User: The target is the DNA-binding transcriptional regulator YafY from unclassified Breznakia, possibly just one domain of it.

Target sequence: MRKDYRFFKLTRIPDIEMIDEYFVRDIPENIFERSDDFEMEMIQVTLLFDVSMRTRVFEKFEEEDIQIKEEGIYVYTEMPNNDLLDSYILSCGDKVKVITPDVVRTRIIEKAKKLLEKYNI

Starting nanobody, numbered sequentially along the chain: EVQLVESGGGLVQTGDSLRLSCAASGSITEINIMAWFRQAPGKQRELVARVDSDGRTGYADFAKVRFTISRDTAKQTVYLQMSSLRPEDTAVYYCAVIIDLKQYWGQGTQVTVSS

Modelled complex:
Amino acid sequence: MRKDYRFFKLTRIPDIEMIDEYFVRDIPENIFERSDDFEMEMIQVTLLFDVSMRTRVFEKFEEEDIQIKEEGIYVYTEMPNNDLLDSYILSCGDKVKVITPDVVRTRIIEKAKKLLEKYNI
Amino acid sequence: EVQLVESGGGLVQTGDSLRLSCAASGSITEINIMAWFRQAPGKQRELVARVDSDGRTGYADFAKVRFTISRDTAKQTVYLQMSSLRPEDTAVYYCAVIIDLKQYWGQGTQVTVSS
């Protein structure tokens, strides 16, 4: 069973790369480069903090949004879905983990990968 | 303990201009984003324009040409200059800010544009 079934027969387009088979690639590249800075969307997040962060967590978040559990300190709150959130998460170093949502977790992972690439790792 | 005070709304005619103001006060450490939203009767609230702490701005398509957002950092105030107003601009306009990763809303100011 092939995991890499992404390759498919690419048929040469008769005149130009305006191939009717992969219409999906008509999306302009600037869509990928659009900053979400224009949108002011709040998103529900779940963060897991290391217990060493207790004082900082209680100083920043409302007590009703905080749950202390065996594995650490959970925070359930709304935060901006943009670089403000990402910068905050990254400022906590390895003392915080994004549990949900996946869109935020994925952004953090991608930024961490790019950071490692800058150090040739 | 953040308070937002909006002003500048009112009744105007098609083609008129209005300037909305929103002053933030209280225990404010850092205002990351200031924005204007609007909600017309029977419609969902929509972003009109925003400005961040670096002065970068963003506008909805309907606002790009006719509206200008600006901020006065010393007064912690955001403005929306609206020009060439049309009846479809009739809405309640809300100020919103993000301070320390939290969002705050004003009470709204009515803008009514008669034909």

Expert: All structures and binding changes here are computed, not measured, and reflect how a structure prediction model rates each variant's interface.

User: What happens in the first round, with Tyr59Leu, Ala96Trp and Val97Asp in the nanobody?

Expert: The variant scores far below the starting design, which remains the parent. Originally, Tyr59 in CDR2 grazes the target's Phe38, while Ala96 and Val97 in CDR3 graze its Met40. The variant has no reliable pose. Added bulk or charge near that greasy methionine may be responsible, but the mutations cannot be judged separately.

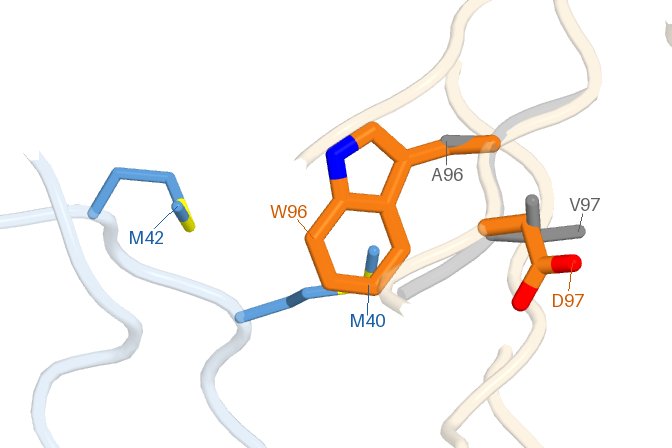
Ala96Trp and Val97Asp overlaid on the parent's pose near Met40 and Met42, with old side chains gray, new ones orange and target residues blue. Here and below, any dashes link polar atoms that lie close in one sampled model; only those that persist from model to model count as bonds in the text.

User: What about Arg56Tyr with Ile98Phe?

Expert: Predicted affinity decreases sharply, so both are dropped. In the parent, Arg56 in CDR2 only brushes the target's Asp37, whereas Ile98 rests against its Met40 and Pro80. A phenyl ring might fit poorly there, though the model cannot place this variant with confidence and either mutation could be at fault.

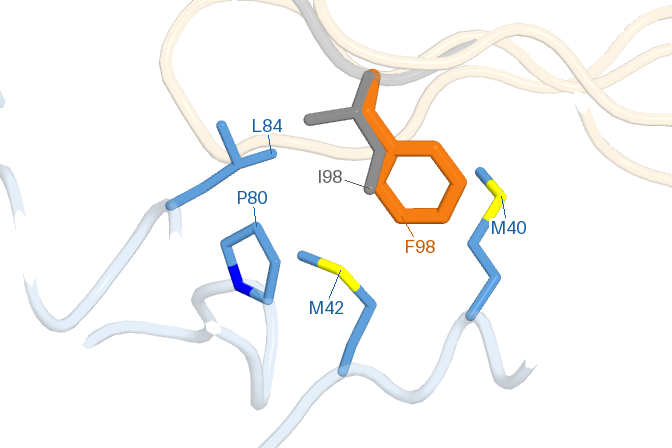
Ile98Phe overlaid on the parent's pose, with the target's Met40, Met42, Pro80 and Leu84.

User: And Gly58Arg with Gln103Met?

Expert: The modelled interface improves, and this becomes the parent. Gly58 hardly reaches the target's Phe38, but arginine lies against it and forms a salt bridge with Asp37. In CDR3, Met103 keeps the glutamine's contact with the target's Met42 and adds Met40, a plausible match of nonpolar side chains.

The pose shifts too, bringing the binder's Leu47, Ala60 and Ile98 against the target's Met40, Phe38 and Leu84, respectively, while Arg50 loses its packing against Asp37. The gain belongs to the pair of mutations.

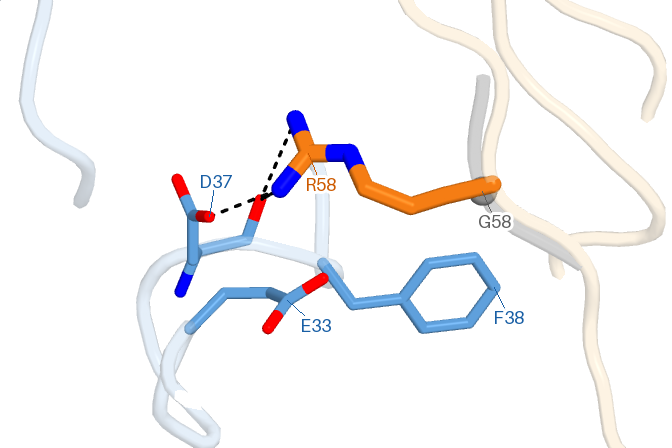
Gly58Arg with the old binder overlaid on the new pose, beside the target's Glu33, Asp37 and Phe38.

User: How do Tyr59Arg and Ile98Asn fare on that parent?

Expert: Together they are predicted to be very harmful. No dependable pose emerges, and the parent stays. Tyr59 is marginal to the interface, but Ile98 now touches the target's Met40, Pro80 and Leu84. A polar amide probably suits that hydrophobic patch poorly, although the new arginine may contribute.

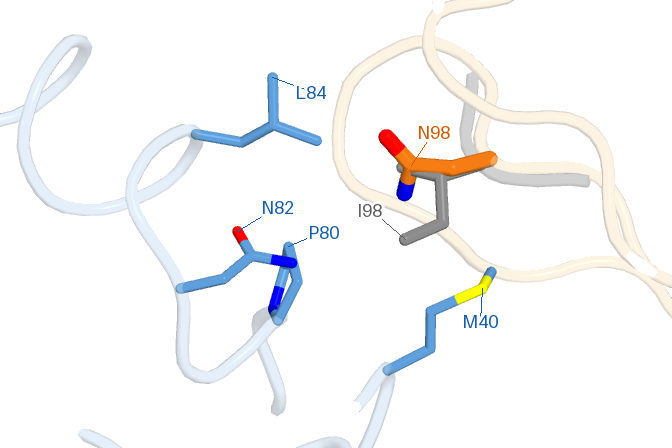
Ile98Asn overlaid on the parent's pose, with the target's Met40, Pro80, Asn82 and Leu84.

User: What do Arg58Phe and Leu101Ile do?

Expert: The modelled interaction gets much weaker, with no trustworthy pose, so neither is kept. Phenylalanine cannot make Arg58's salt bridge to the target's Asp37. Leu101 in CDR3 nestles among the target's Lys60, Met79, Pro80, Leu84 and Tyr88, and isoleucine, which branches nearer the backbone, may fill that space badly. Either change could explain the loss.

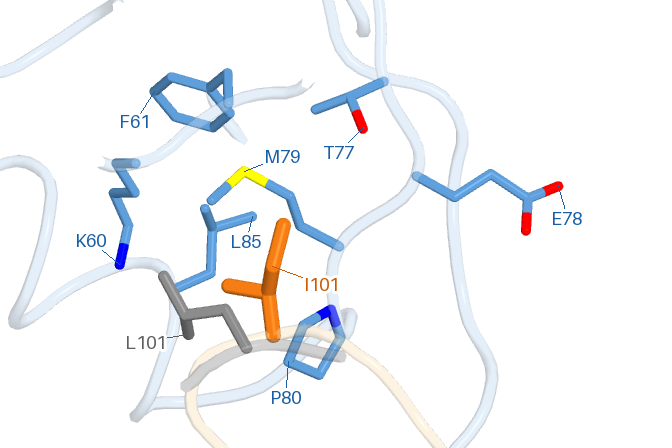
Leu101Ile overlaid on the parent's pose, with target residues including Lys60, Met79, Pro80 and Leu85.

User: And Lys102Ile alone?

Expert: It scores below the parent and is set aside. Lys102 in CDR3 forms a salt bridge with the target's Glu62, while isoleucine finds no lasting contact and the pose shifts. That suggests the charge pairing is useful in this parent.

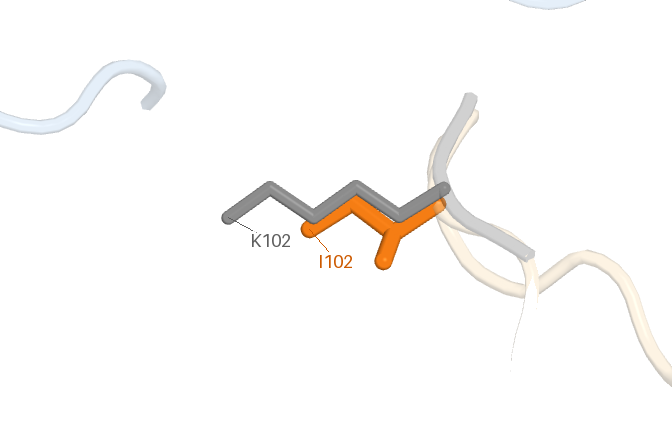
Lys102Ile with the old binder overlaid on the new pose, and no target residue near enough to draw.

User: The next round combines Thr57Ala, Tyr59Phe and Ile98Phe. What is the result?

Expert: The modelled interface deteriorates badly, leaving no credible pose, and the parent is unchanged. Thr57 in CDR2 has no stable contact with the target and Tyr59 has very little, so suspicion falls on replacing the well-packed Ile98. Phe98 has now appeared in two poor combinations, which is suggestive without isolating it.

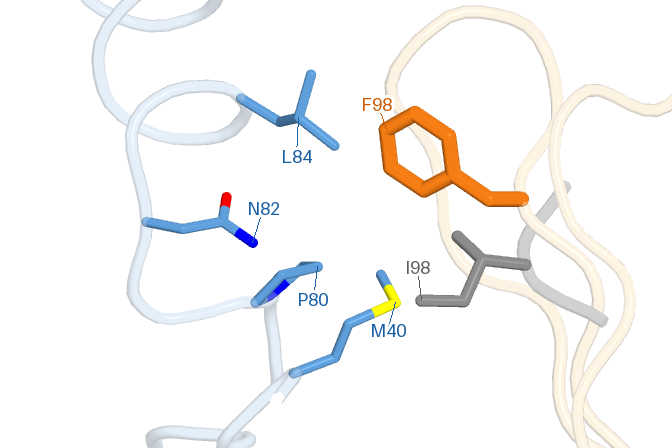
Ile98Phe beside the target's Met40, Pro80, Asn82 and Leu84.

User: What does Asp100Trp do?

Expert: Predicted affinity decreases, and the mutation is discarded. Asp100 in CDR3 makes a salt bridge with the target's Lys60. In the shifted pose, tryptophan only skims that lysine, so it seems to give up the charge pair without gaining packing in return.

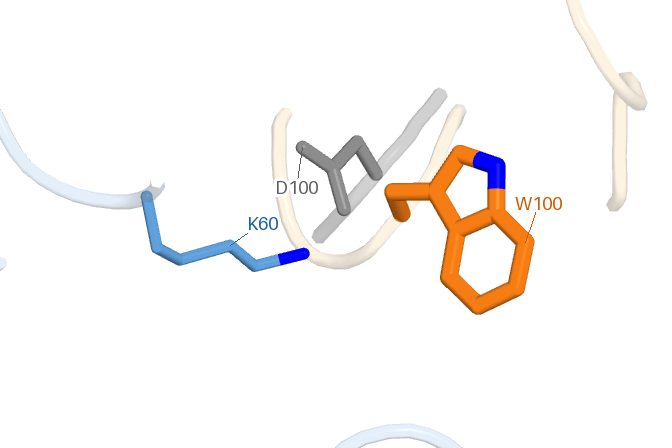
Asp100Trp beside the target's Lys60.

User: And the charge reversal Arg50Glu?

Expert: It is predicted to be harmless, but with no clear gain the parent keeps arginine. Arg50 in CDR2 hydrogen-bonds to the backbone of the target's Asp37 and Phe38, and lies against Phe38 and Met40. Glutamate keeps that packing, adds Glu39, and bonds to the backbone of Glu39 and Met40 instead.

As the pose shifts, the binder's Arg58 switches its salt bridge from Asp37 to Glu39. Its Ile33 gains Glu39, while Leu47 loses that contact and Ala60 loses Phe38. These exchanges appear to cancel out.

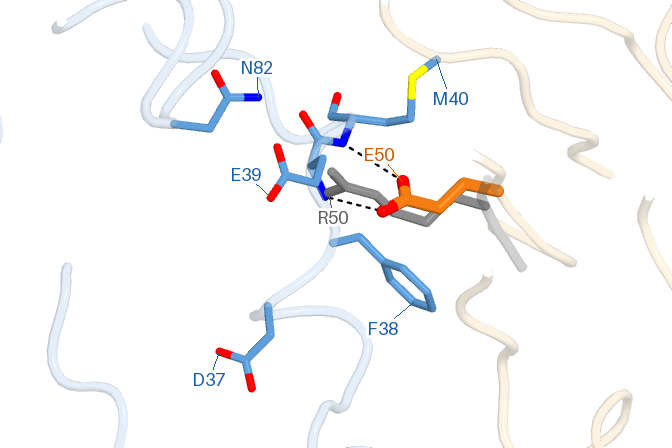
Arg50Glu beside the target's Asp37, Phe38, Glu39 and Met40.

User: How about Arg50Tyr with Leu101Asn?

Expert: This pair scores far below the parent and is not carried forward. The model finds no convincing pose. Asparagine puts a polar group where Leu101 meets the target's Met79, Pro80, Leu84 and Tyr88, and a rigid tyrosine may not reproduce Arg50's backbone hydrogen bonds. Their shares of the loss are unknown.

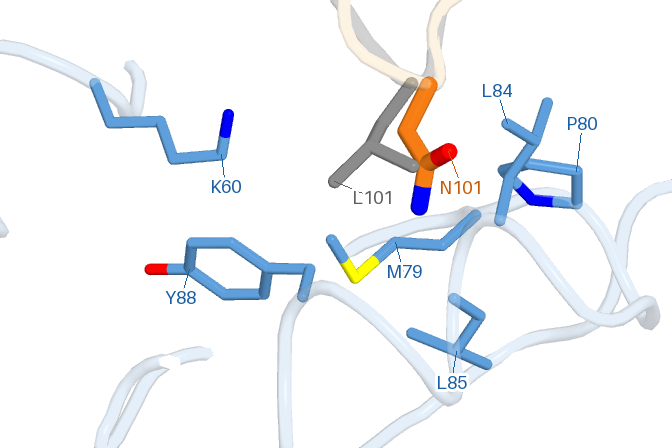
Leu101Asn overlaid on the parent's pose, with target residues including Met79, Pro80, Leu84 and Tyr88.

User: What happens with Ile98Trp by itself?

Expert: The modelled interaction gets far weaker, so isoleucine stays. This mutation alone is enough to leave the binder without a reliable pose. The space by the target's Met40, Pro80 and Leu84 probably needs a compact hydrophobic side chain, which also fits the results with phenylalanine and asparagine.

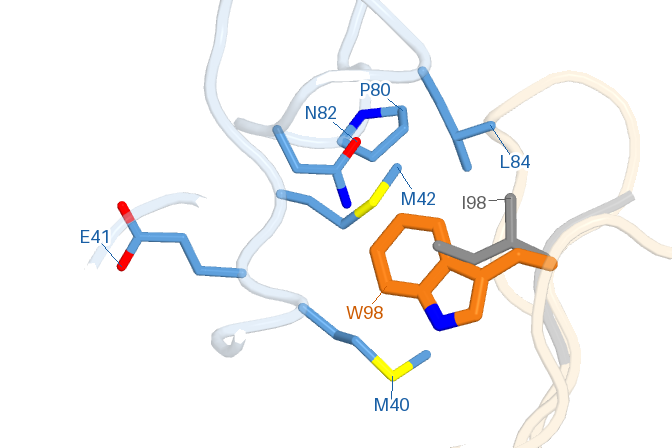
Ile98Trp overlaid on the parent's pose, with target residues including Met40, Pro80 and Leu84.

User: And Ala35Val, in CDR1?

Expert: It is predicted to be strongly harmful and is dropped. Both side chains touch the target's Met40, but with valine the pose shifts and the binder's Arg50 loses its hydrogen bond to the Phe38 backbone. There may be room for little more than a methyl group here.

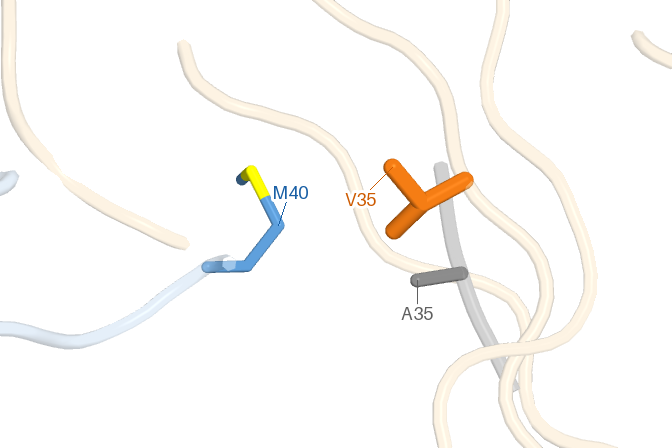
Ala35Val beside the target's Met40.

User: What does Lys102Arg change?

Expert: Predicted affinity is essentially unchanged, and lysine is retained. The pose shifts, but arginine preserves the salt bridge to the target's Glu62. Compared with isoleucine, this suggests that positive charge matters more than which side chain supplies it.

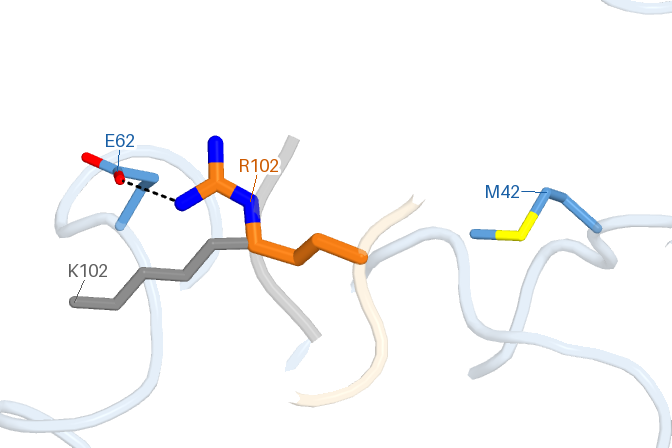
Lys102Arg with the target's Met42 and Glu62.

User: And Asn32Asp?

Expert: The modelled interaction gets stronger, making this the new parent. Both versions of this CDR1 residue lean on the target's Leu84. The pose shifts, but no new contact appears to account for the gain.

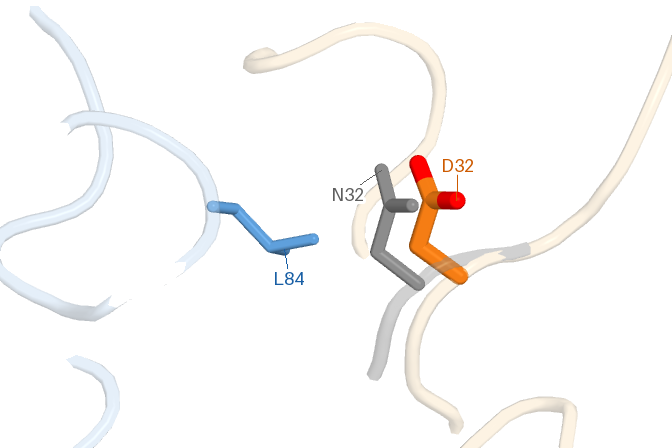
Asn32Asp beside the target's Leu84.

User: How does Tyr59Ile compare with that parent?

Expert: It scores about level, so tyrosine stays. Either residue makes only glancing contact with the target's Phe38. The ring seems dispensable, which hints that the earlier losses involving position 59 came from the accompanying mutations, though those rounds used different replacements.

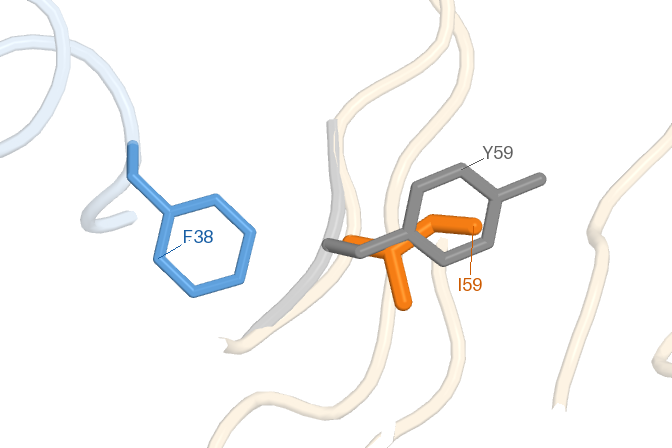
Tyr59Ile with the old binder overlaid on the new pose, near the target's Phe38.

User: What about Arg50Lys, Ser53Lys and Asp100Phe together?

Expert: Predicted affinity increases, and all three pass into the parent. Lys50 keeps the packing against the target's Phe38 and Met40, and bonds to the backbone of both Asp37 and Phe38, where this parent's arginine bonds only to Phe38. Position 53 in CDR2 has no persistent contact before or after.

Phe100 trades the salt bridge with the target's Lys60 for packing against Lys60, Phe61 and Tyr88, a fit that tryptophan does not find. The binder's Leu101 also gains the target's Leu85. Meanwhile, Arg58 loses its contacts with Asp37, and Lys102 its salt bridge with Glu62. The added hydrophobic packing may outweigh those losses, but no mutation can be credited alone.

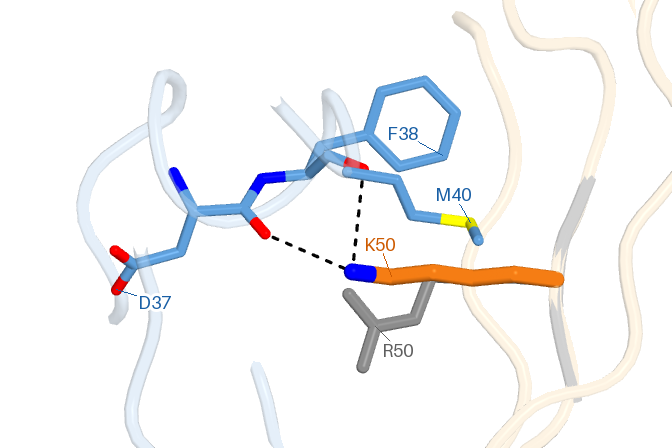
Arg50Lys with the old binder overlaid on the new pose, beside the target's Asp37, Phe38 and Met40.

User: And Lys50Arg, Arg58Gly and Phe100Asp?

Expert: The modelled interface deteriorates sharply, so the parent stands. These reversions restore the salt bridges from the binder's Asp100 and Lys102 to the target's Lys60 and Glu62. However, the aromatic packing at position 100 is gone, Gly58 scarcely meets the target's Phe38, and Arg50 bonds to the backbone of Asp37 only.

In the shifted pose, the binder's Leu47, Ala60 and Leu101 also lose the target's Glu39, Phe38 and Leu85, respectively. The recovered charge pairs apparently cannot make up for all this.

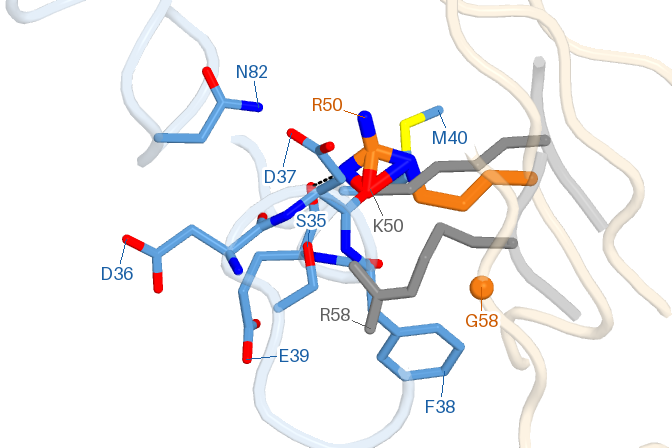
Lys50Arg and Arg58Gly with target residues including Asp37, Phe38, Glu39 and Met40.

User: Which design is best overall?

Expert: The one carrying Asn32Asp, Arg50Lys, Ser53Lys, Gly58Arg, Asp100Phe and Gln103Met. It scores far above the starting design, and its interface is predicted with confidence.

Final sequence: EVQLVESGGGLVQTGDSLRLSCAASGSITEIDIMAWFRQAPGKQRELVAKVDKDGRTRYADFAKVRFTISRDTAKQTVYLQMSSLRPEDTAVYYCAVIIFLKMYWGQGTQVTVSS

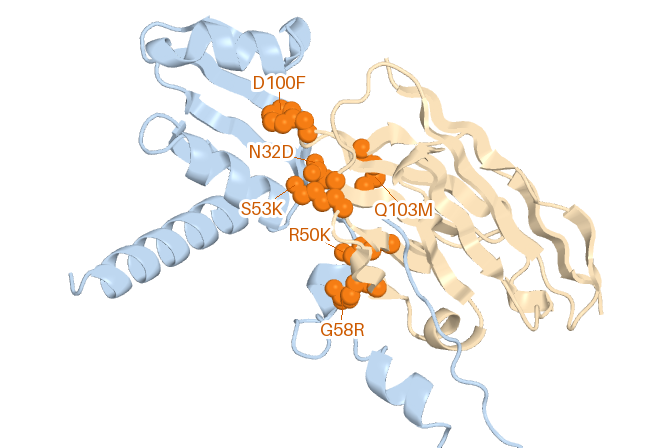
The whole final complex, with the target pale blue, the binder pale orange and side chains that differ from the start as orange spheres.

User: What does this target want from a binder?

Expert: The predictions favor closely fitted, mostly hydrophobic packing. The target's Met40 is central, surrounded by the binder's Ile33, Ala35, Phe37, Leu47, Lys50, Ile98 and Met103. Position 35 does best small, and position 98 compact and nonpolar. Around the target's Phe38, the favored arrangement has Arg58 and Ala60 alongside a long polar side chain at 50 that can hydrogen-bond to the backbone.

On the target's surface formed by Lys60, Phe61, Met79, Pro80, Leu84, Leu85 and Tyr88, the best design places Phe100 and Leu101, though the evidence for both comes from combined mutations. Aspartate is preferred to asparagine at binder position 32, for unclear reasons. Positive charge at 102 helps while it pairs with the target's Glu62, but the best design does without that bridge.

The predictions argue against valine at 35, tryptophan at 98 or 100 and isoleucine at 102. More tentatively, they disfavor phenylalanine or asparagine at 98, replacing Leu101, and giving up packing to recover salt bridges.